Target, a SnoaL-like protein from Sphingobacterium (possibly just one domain of it): MKKIIAILLFCGLTTFVQAQSDLTKQDKQTIQAFVSVLKSWDVDKIANLISYDFNNIEAGGKKLKIKDKEAFKKNADKILTKKRGAAIVNAKLSDWERIGAKGFSLQTDQVTIWSDEDGKKIVSIF

Starting binder, a 122-residue nanobody: DVQLVESGGGSVQAGGSLRLSCAASGRTSDIAGVAWFRQAPGKEREFVVAIILETGRTSYADSVKGRFTISVDNAKDTVYLQMNSLKPEDTAVYYCAAQGYDGKKGSFSLYWGLGTQVTVSS

The site lay mostly on the target's strands and adjoining loops. It offered hydrophobic side chains (F54, I99, W114, V123, F126) among polar and charged ones (N56, E58, E97, K102, Q107, D109, E117), and the nanobody met it mainly with CDR2 and CDR3. Numbering runs sequentially along each chain and follows no antibody scheme. All structures and outcomes here were computed, and none was checked by experiment.

The first design made the swap R57Y in CDR2, where the arginine packed on the target's E97 and formed a salt bridge with it. The variant was a much poorer predicted binder than the starting sequence, which remained the incumbent, the best design so far. No reliable pose emerged. Tyrosine cannot pair a positive charge with the glutamate, so the lost salt bridge was the likely cause.

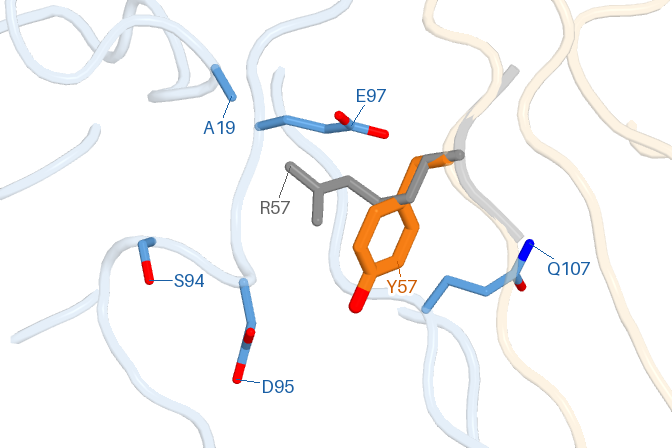
R57Y laid onto the earlier pose near target S94, D95, E97 and Q107, with the old side chain gray, the new one orange and target residues blue. These views use one predicted model apiece and draw its polar contacts as dashes; the text goes by what most predictions agree on, which may be fewer bonds.

Y101D altered a CDR3 tyrosine that lay against the target's K102 and E117 and hydrogen bonded to the latter. This swap was predicted to be severely damaging, and the complex could not be placed with confidence. Although aspartate might have suited the lysine, it probably fell short of the ring's reach and brought a negative charge toward the glutamate.

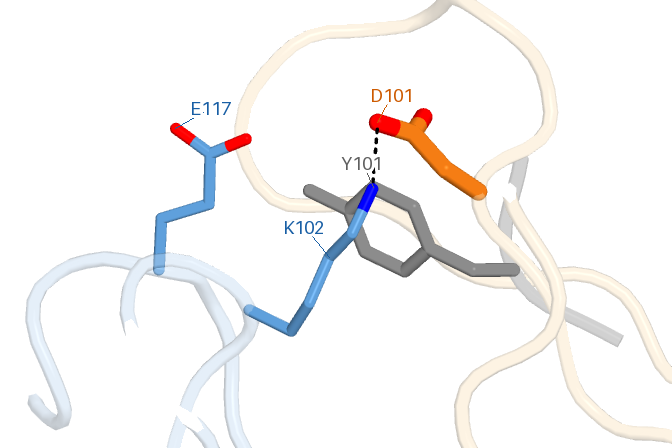
Y101D with target K102 and E117.

Y101Q put a neutral amide in place of the same ring and its contacts with target K102 and E117. It scored far below the incumbent, again without a dependable pose. Since glutamine is uncharged and can donate a hydrogen bond, repulsion could not explain both results. The position seemed to need tyrosine's length and flat packing surface.

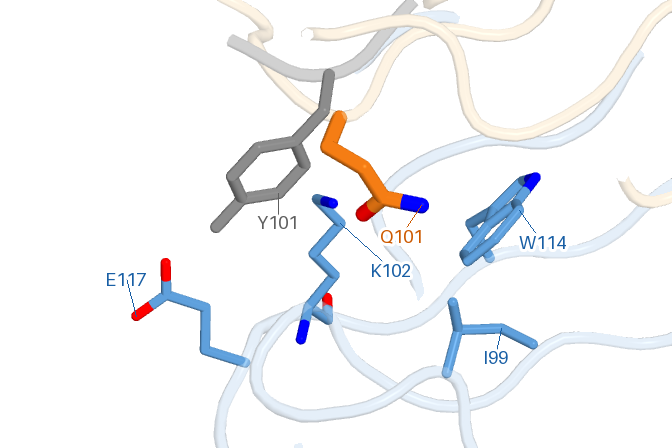
Y101Q laid onto the earlier pose, with target I99, K102, W114 and E117.

K105W+S109H changed two CDR3 residues: the lysine rested on the target's F54, and the serine grazed its N56. The pair underperformed in silico and left the binding mode uncertain. Two bulky rings may have been hard for the loop to accommodate, but the loss could not be assigned to either one.

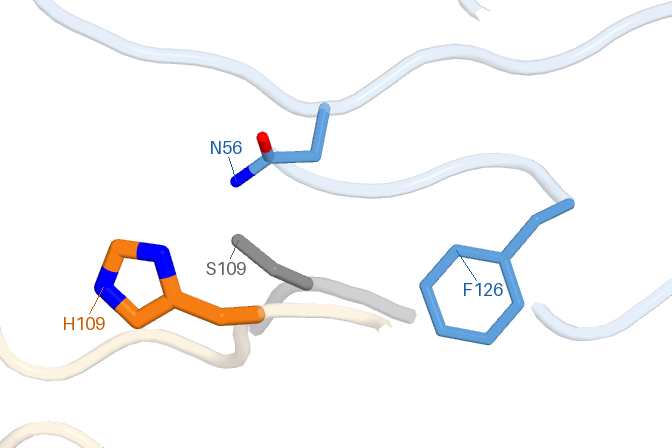
S109H laid onto the earlier pose, with target N56 and F126.

I51L rearranged the branching of a CDR2 side chain that only brushed the target's Q107. The result was a poorer predicted binder. Leucine made the same marginal contact, so the interface offered no explanation.

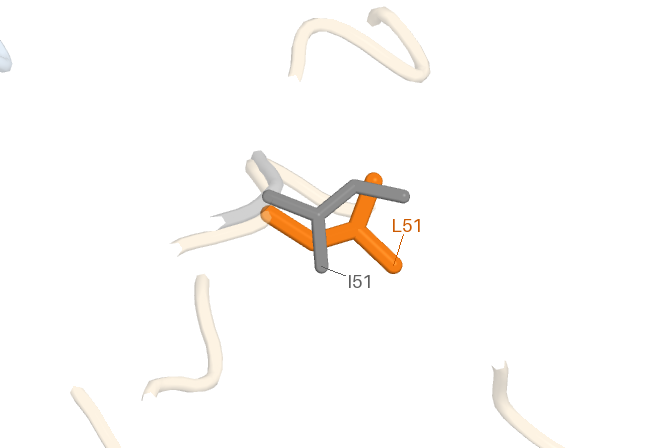
I51L, with no target residue close enough to draw.

I51V trimmed one carbon from that isoleucine, at the fringe of target Q107. It also scored below the incumbent, with the faint contact unchanged. This position commonly faces into the nanobody's own core, so both replacements may have supported CDR2 less well than isoleucine did.

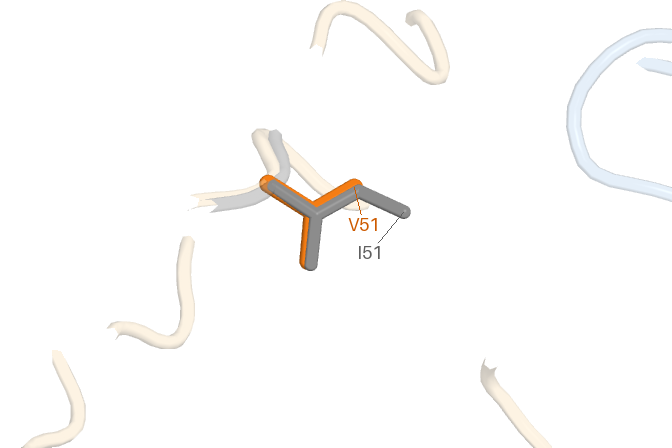
I51V, with the old binder laid onto the new pose and no target residue near enough to draw.

I52M+F108I involved both main loops. In CDR2, I52 packed on the target's I99. In CDR3, F108 lay on the target's K102 and W114 while its backbone hydrogen bonded to N56. The design outperformed the incumbent by a wide margin in silico and replaced it.

M52 now reached target W114 as well as I99. I108 kept W114 and the bond to N56, traded K102 for F126, and added a backbone hydrogen bond to target S124. Elsewhere, the binder's A32 met target K102, its R57 bonded to the backbone of target S94, and its D62 no longer sat near the like-charged target D109. Flexible methionine and compact isoleucine plausibly fitted around the tryptophan better, though this design could not divide the credit.

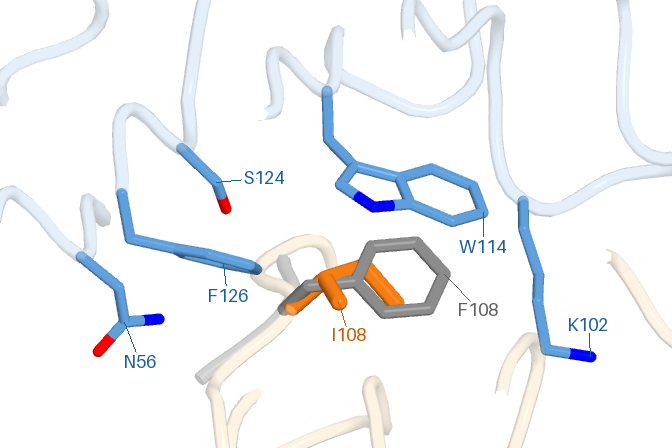
F108I with target N56, K102, W114, S124 and F126.

M52I+I108A restored the original isoleucine where methionine touched target I99 and W114, and cut back the side chain that lay on target W114 and F126. The combination was predicted to be very damaging, and no convincing pose was found. Alanine retains the backbone groups for hydrogen bonding, so lost hydrophobic packing, at either position or both, was the likelier cause.

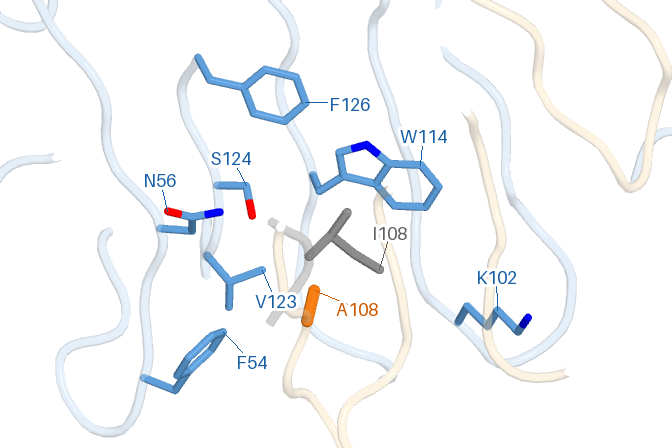
I108A with target F54, N56, K102, W114, V123, S124 and F126.

A50H enlarged a CDR2 alanine that packed against the target's Q107. This was a better predicted binder and became the incumbent. The histidine packed on the same glutamine, and the binder's M52 now touched it too. The ring presumably filled spare room with a surface polar enough to suit an amide.

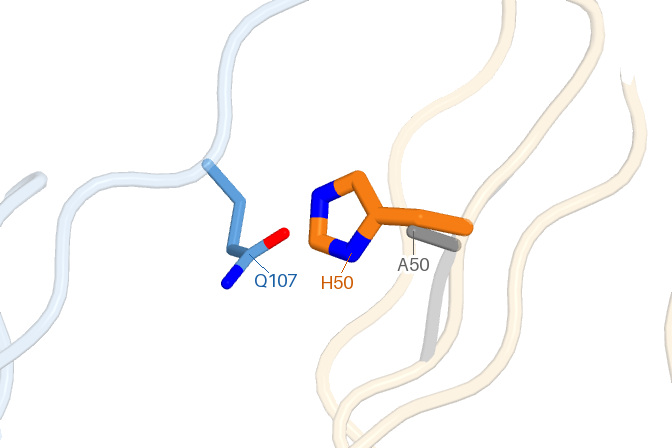
A50H with target Q107.

S107R+S109V replaced two CDR3 serines. In the incumbent, the first just skimmed the target's F54 and V123, and the second hydrogen bonded to its N56. The design scored below the incumbent. R107 packed on F54, while V109 lost the bond and retained only a slight touch on N56. Either the missing bond or a charge beside a hydrophobic patch could have been responsible.

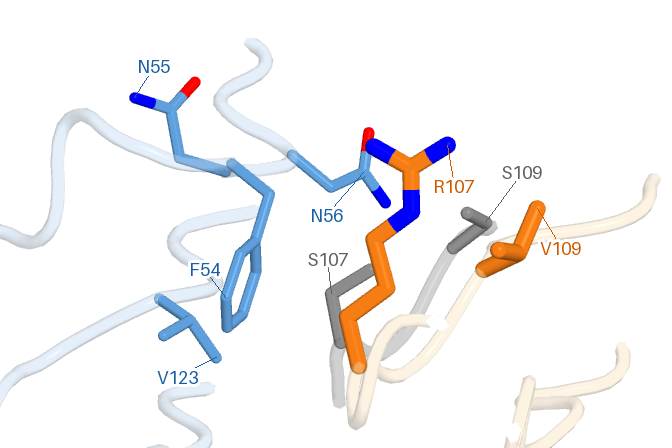
S107R+S109V with target F54, N55, N56 and V123.

L110V shortened a CDR3 leucine resting on the target's F126. It underperformed badly in silico. Valine still touched F126 and also met target E58, but the pose shifted and the binder's Y101 lost its hydrogen bond to target E117. The shorter side chain may have needed a closer approach to the ring, unseating contacts farther away.

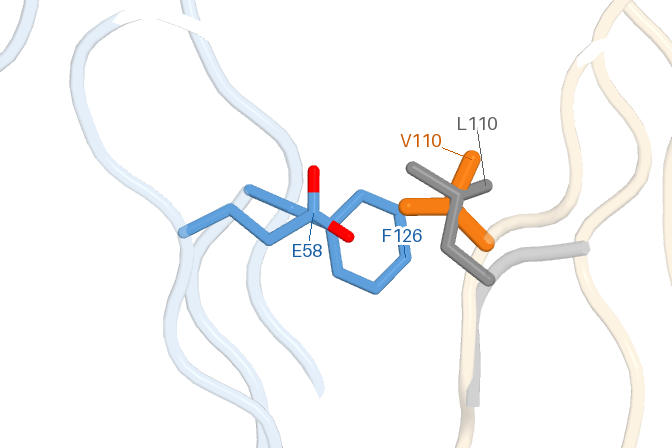
L110V with target E58 and F126.

M52I was then made alone, at a methionine that spanned the target's I99, Q107 and W114. The reversion gave a poorer predicted binder. Isoleucine kept I99 and Q107 but fell short of W114, and the binder's R57 lost its bond to the backbone of target S94. This isolated a contribution from methionine, most likely its longer reach. The milder loss than with M52I+I108A also suggested that the alanine had been costly, although the backgrounds differed at position 50.

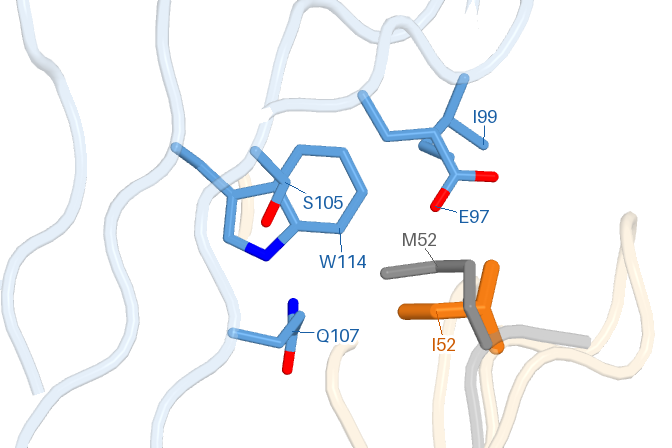
M52I with target E97, I99, S105, Q107 and W114.

R57E+I108H changed two well-connected residues. The arginine bonded to the backbone of target S94 and D95 and formed the salt bridge with E97, while the isoleucine packed on target W114 and F126 and made a backbone bond to S124. The design scored far below the incumbent and yielded no trustworthy pose. One swap set acid against acid and the other put a polar ring on an aromatic patch, and either might have sufficed.

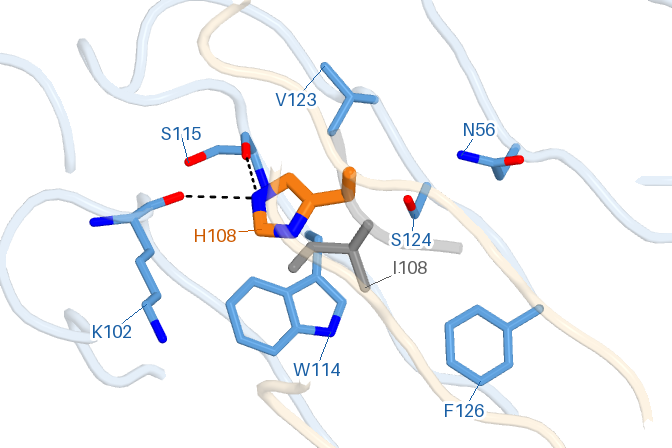
I108H with target N56, K102, W114, V123, S124 and F126.

G56S added a small side chain at a CDR2 position with no consistent target contact. The swap was predicted to be tolerated, with no real gain, and was not kept. Serine found no steady partner either, as might be expected away from the interface.

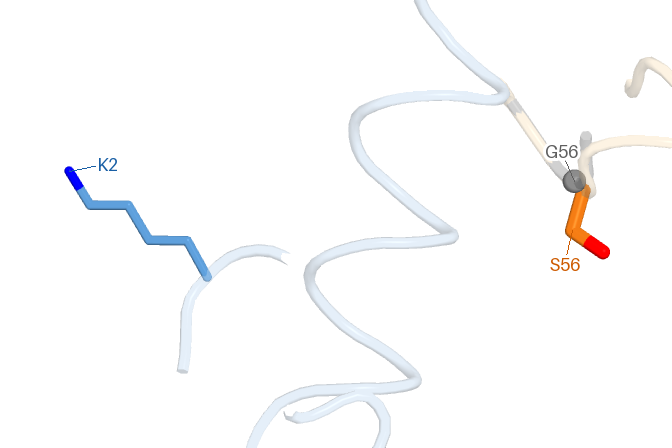
G56S with target K2.

S109R exchanged the serine that hydrogen bonded to the target's N56 for a long, charged residue. It scored about level with the incumbent, which stayed. Arginine packed on N56 in place of the bond. Neither the hydroxyl nor a small side chain therefore seemed essential, which argued against blaming the earlier paired swaps on those features of position 109 alone.

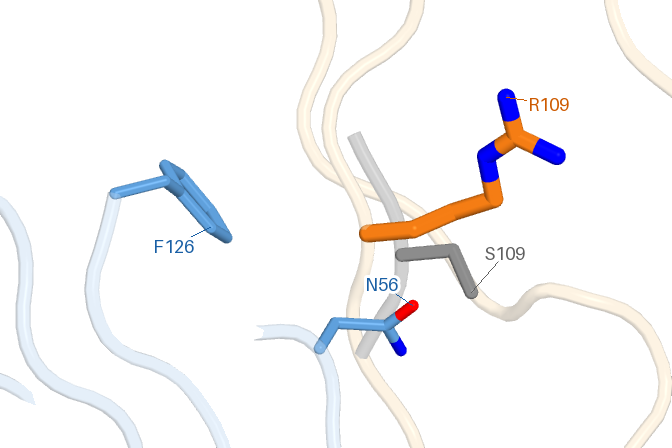
S109R with target N56 and F126.

S107I placed a branched hydrophobic residue where serine made only glancing contact with the target's F54 and V123. This was predicted to be advantageous and was carried forward. Isoleucine packed on target F54, N55 and V123, apparently covering nonpolar surface that serine had left underused. The gain came despite the binder's S109 losing its bond to target N56 and its M52 losing touch with target Q107.

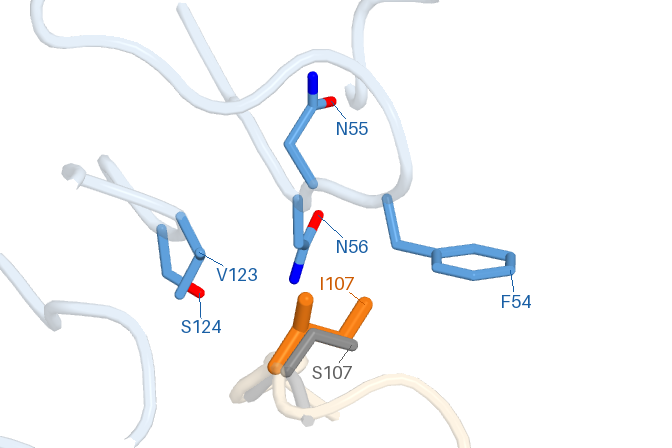
S107I with target F54, N55, N56, V123 and S124.

S59N+G100E changed one residue in CDR2 and one in CDR3, neither of which had a steady contact with the target. The design outperformed the incumbent in silico and took its place. N59 hydrogen bonded to the backbone of target Q107, whereas E100 still had no regular partner. The binder's H50 gained a hydrogen bond to that glutamine, its M52 touched it again, and its D30 formed a salt bridge with target K102. Asparagine supplied the visible new bond, but the glutamate may have acted through the shape of CDR3, and the two were never separated.

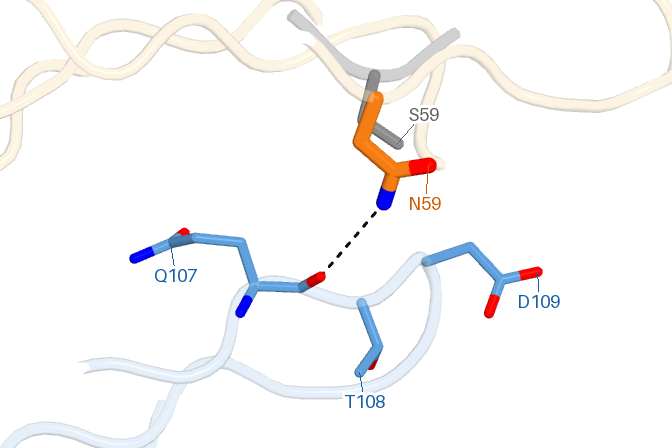
S59N with target Q107, T108 and D109.

The best design overall carried A50H+I52M+S59N+G100E+S107I+F108I. It was a far better predicted binder than the start, with a confidently modelled interface.

Its sequence: DVQLVESGGGSVQAGGSLRLSCAASGRTSDIAGVAWFRQAPGKEREFVVHIMLETGRTNYADSVKGRFTISVDNAKDTVYLQMNSLKPEDTAVYYCAAQEYDGKKGIISLYWGLGTQVTVSS

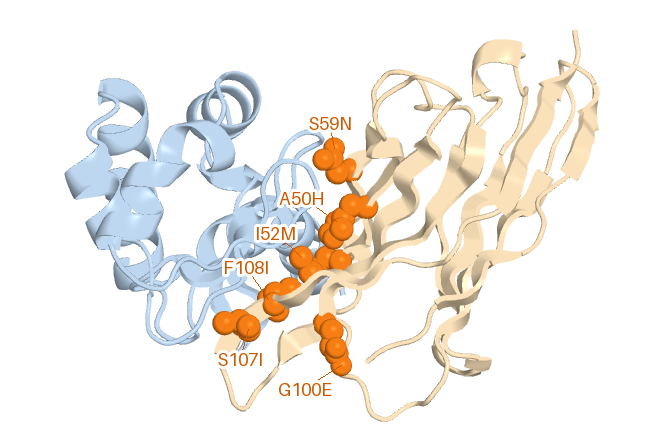
The whole final complex, with the target pale blue, the binder pale orange and the side chains that differ from the start as orange spheres.

For this target, the predictions favored well-fitted aliphatic side chains over the hydrophobic surface. Binder M52 reached across target I99 and W114, I108 and L110 covered target W114 and F126 between them, and I107 lay on target F54 and V123. The backbone at binder position 108 also bonded to target N56 and S124, although the evidence for isoleucine there came only from paired swaps.

Around that core, the predictions favored specific polar partners: arginine at binder position 57 for target E97 and the nearby backbone, tyrosine at 101 for target K102 and E117, and histidine at 50 for target Q107. Asparagine at 59 added a bond to the Q107 backbone, but its benefit was seen only alongside E100.

They disfavored removing the positive charge at binder position 57, replacing Y101 with a smaller polar residue, shortening M52 or L110, and altering I51 despite its slight contact. Designs with alanine or histidine at 108 also fared badly, each with a second swap present. Serine at 56 and arginine at 109 were tolerated but brought no predicted gain.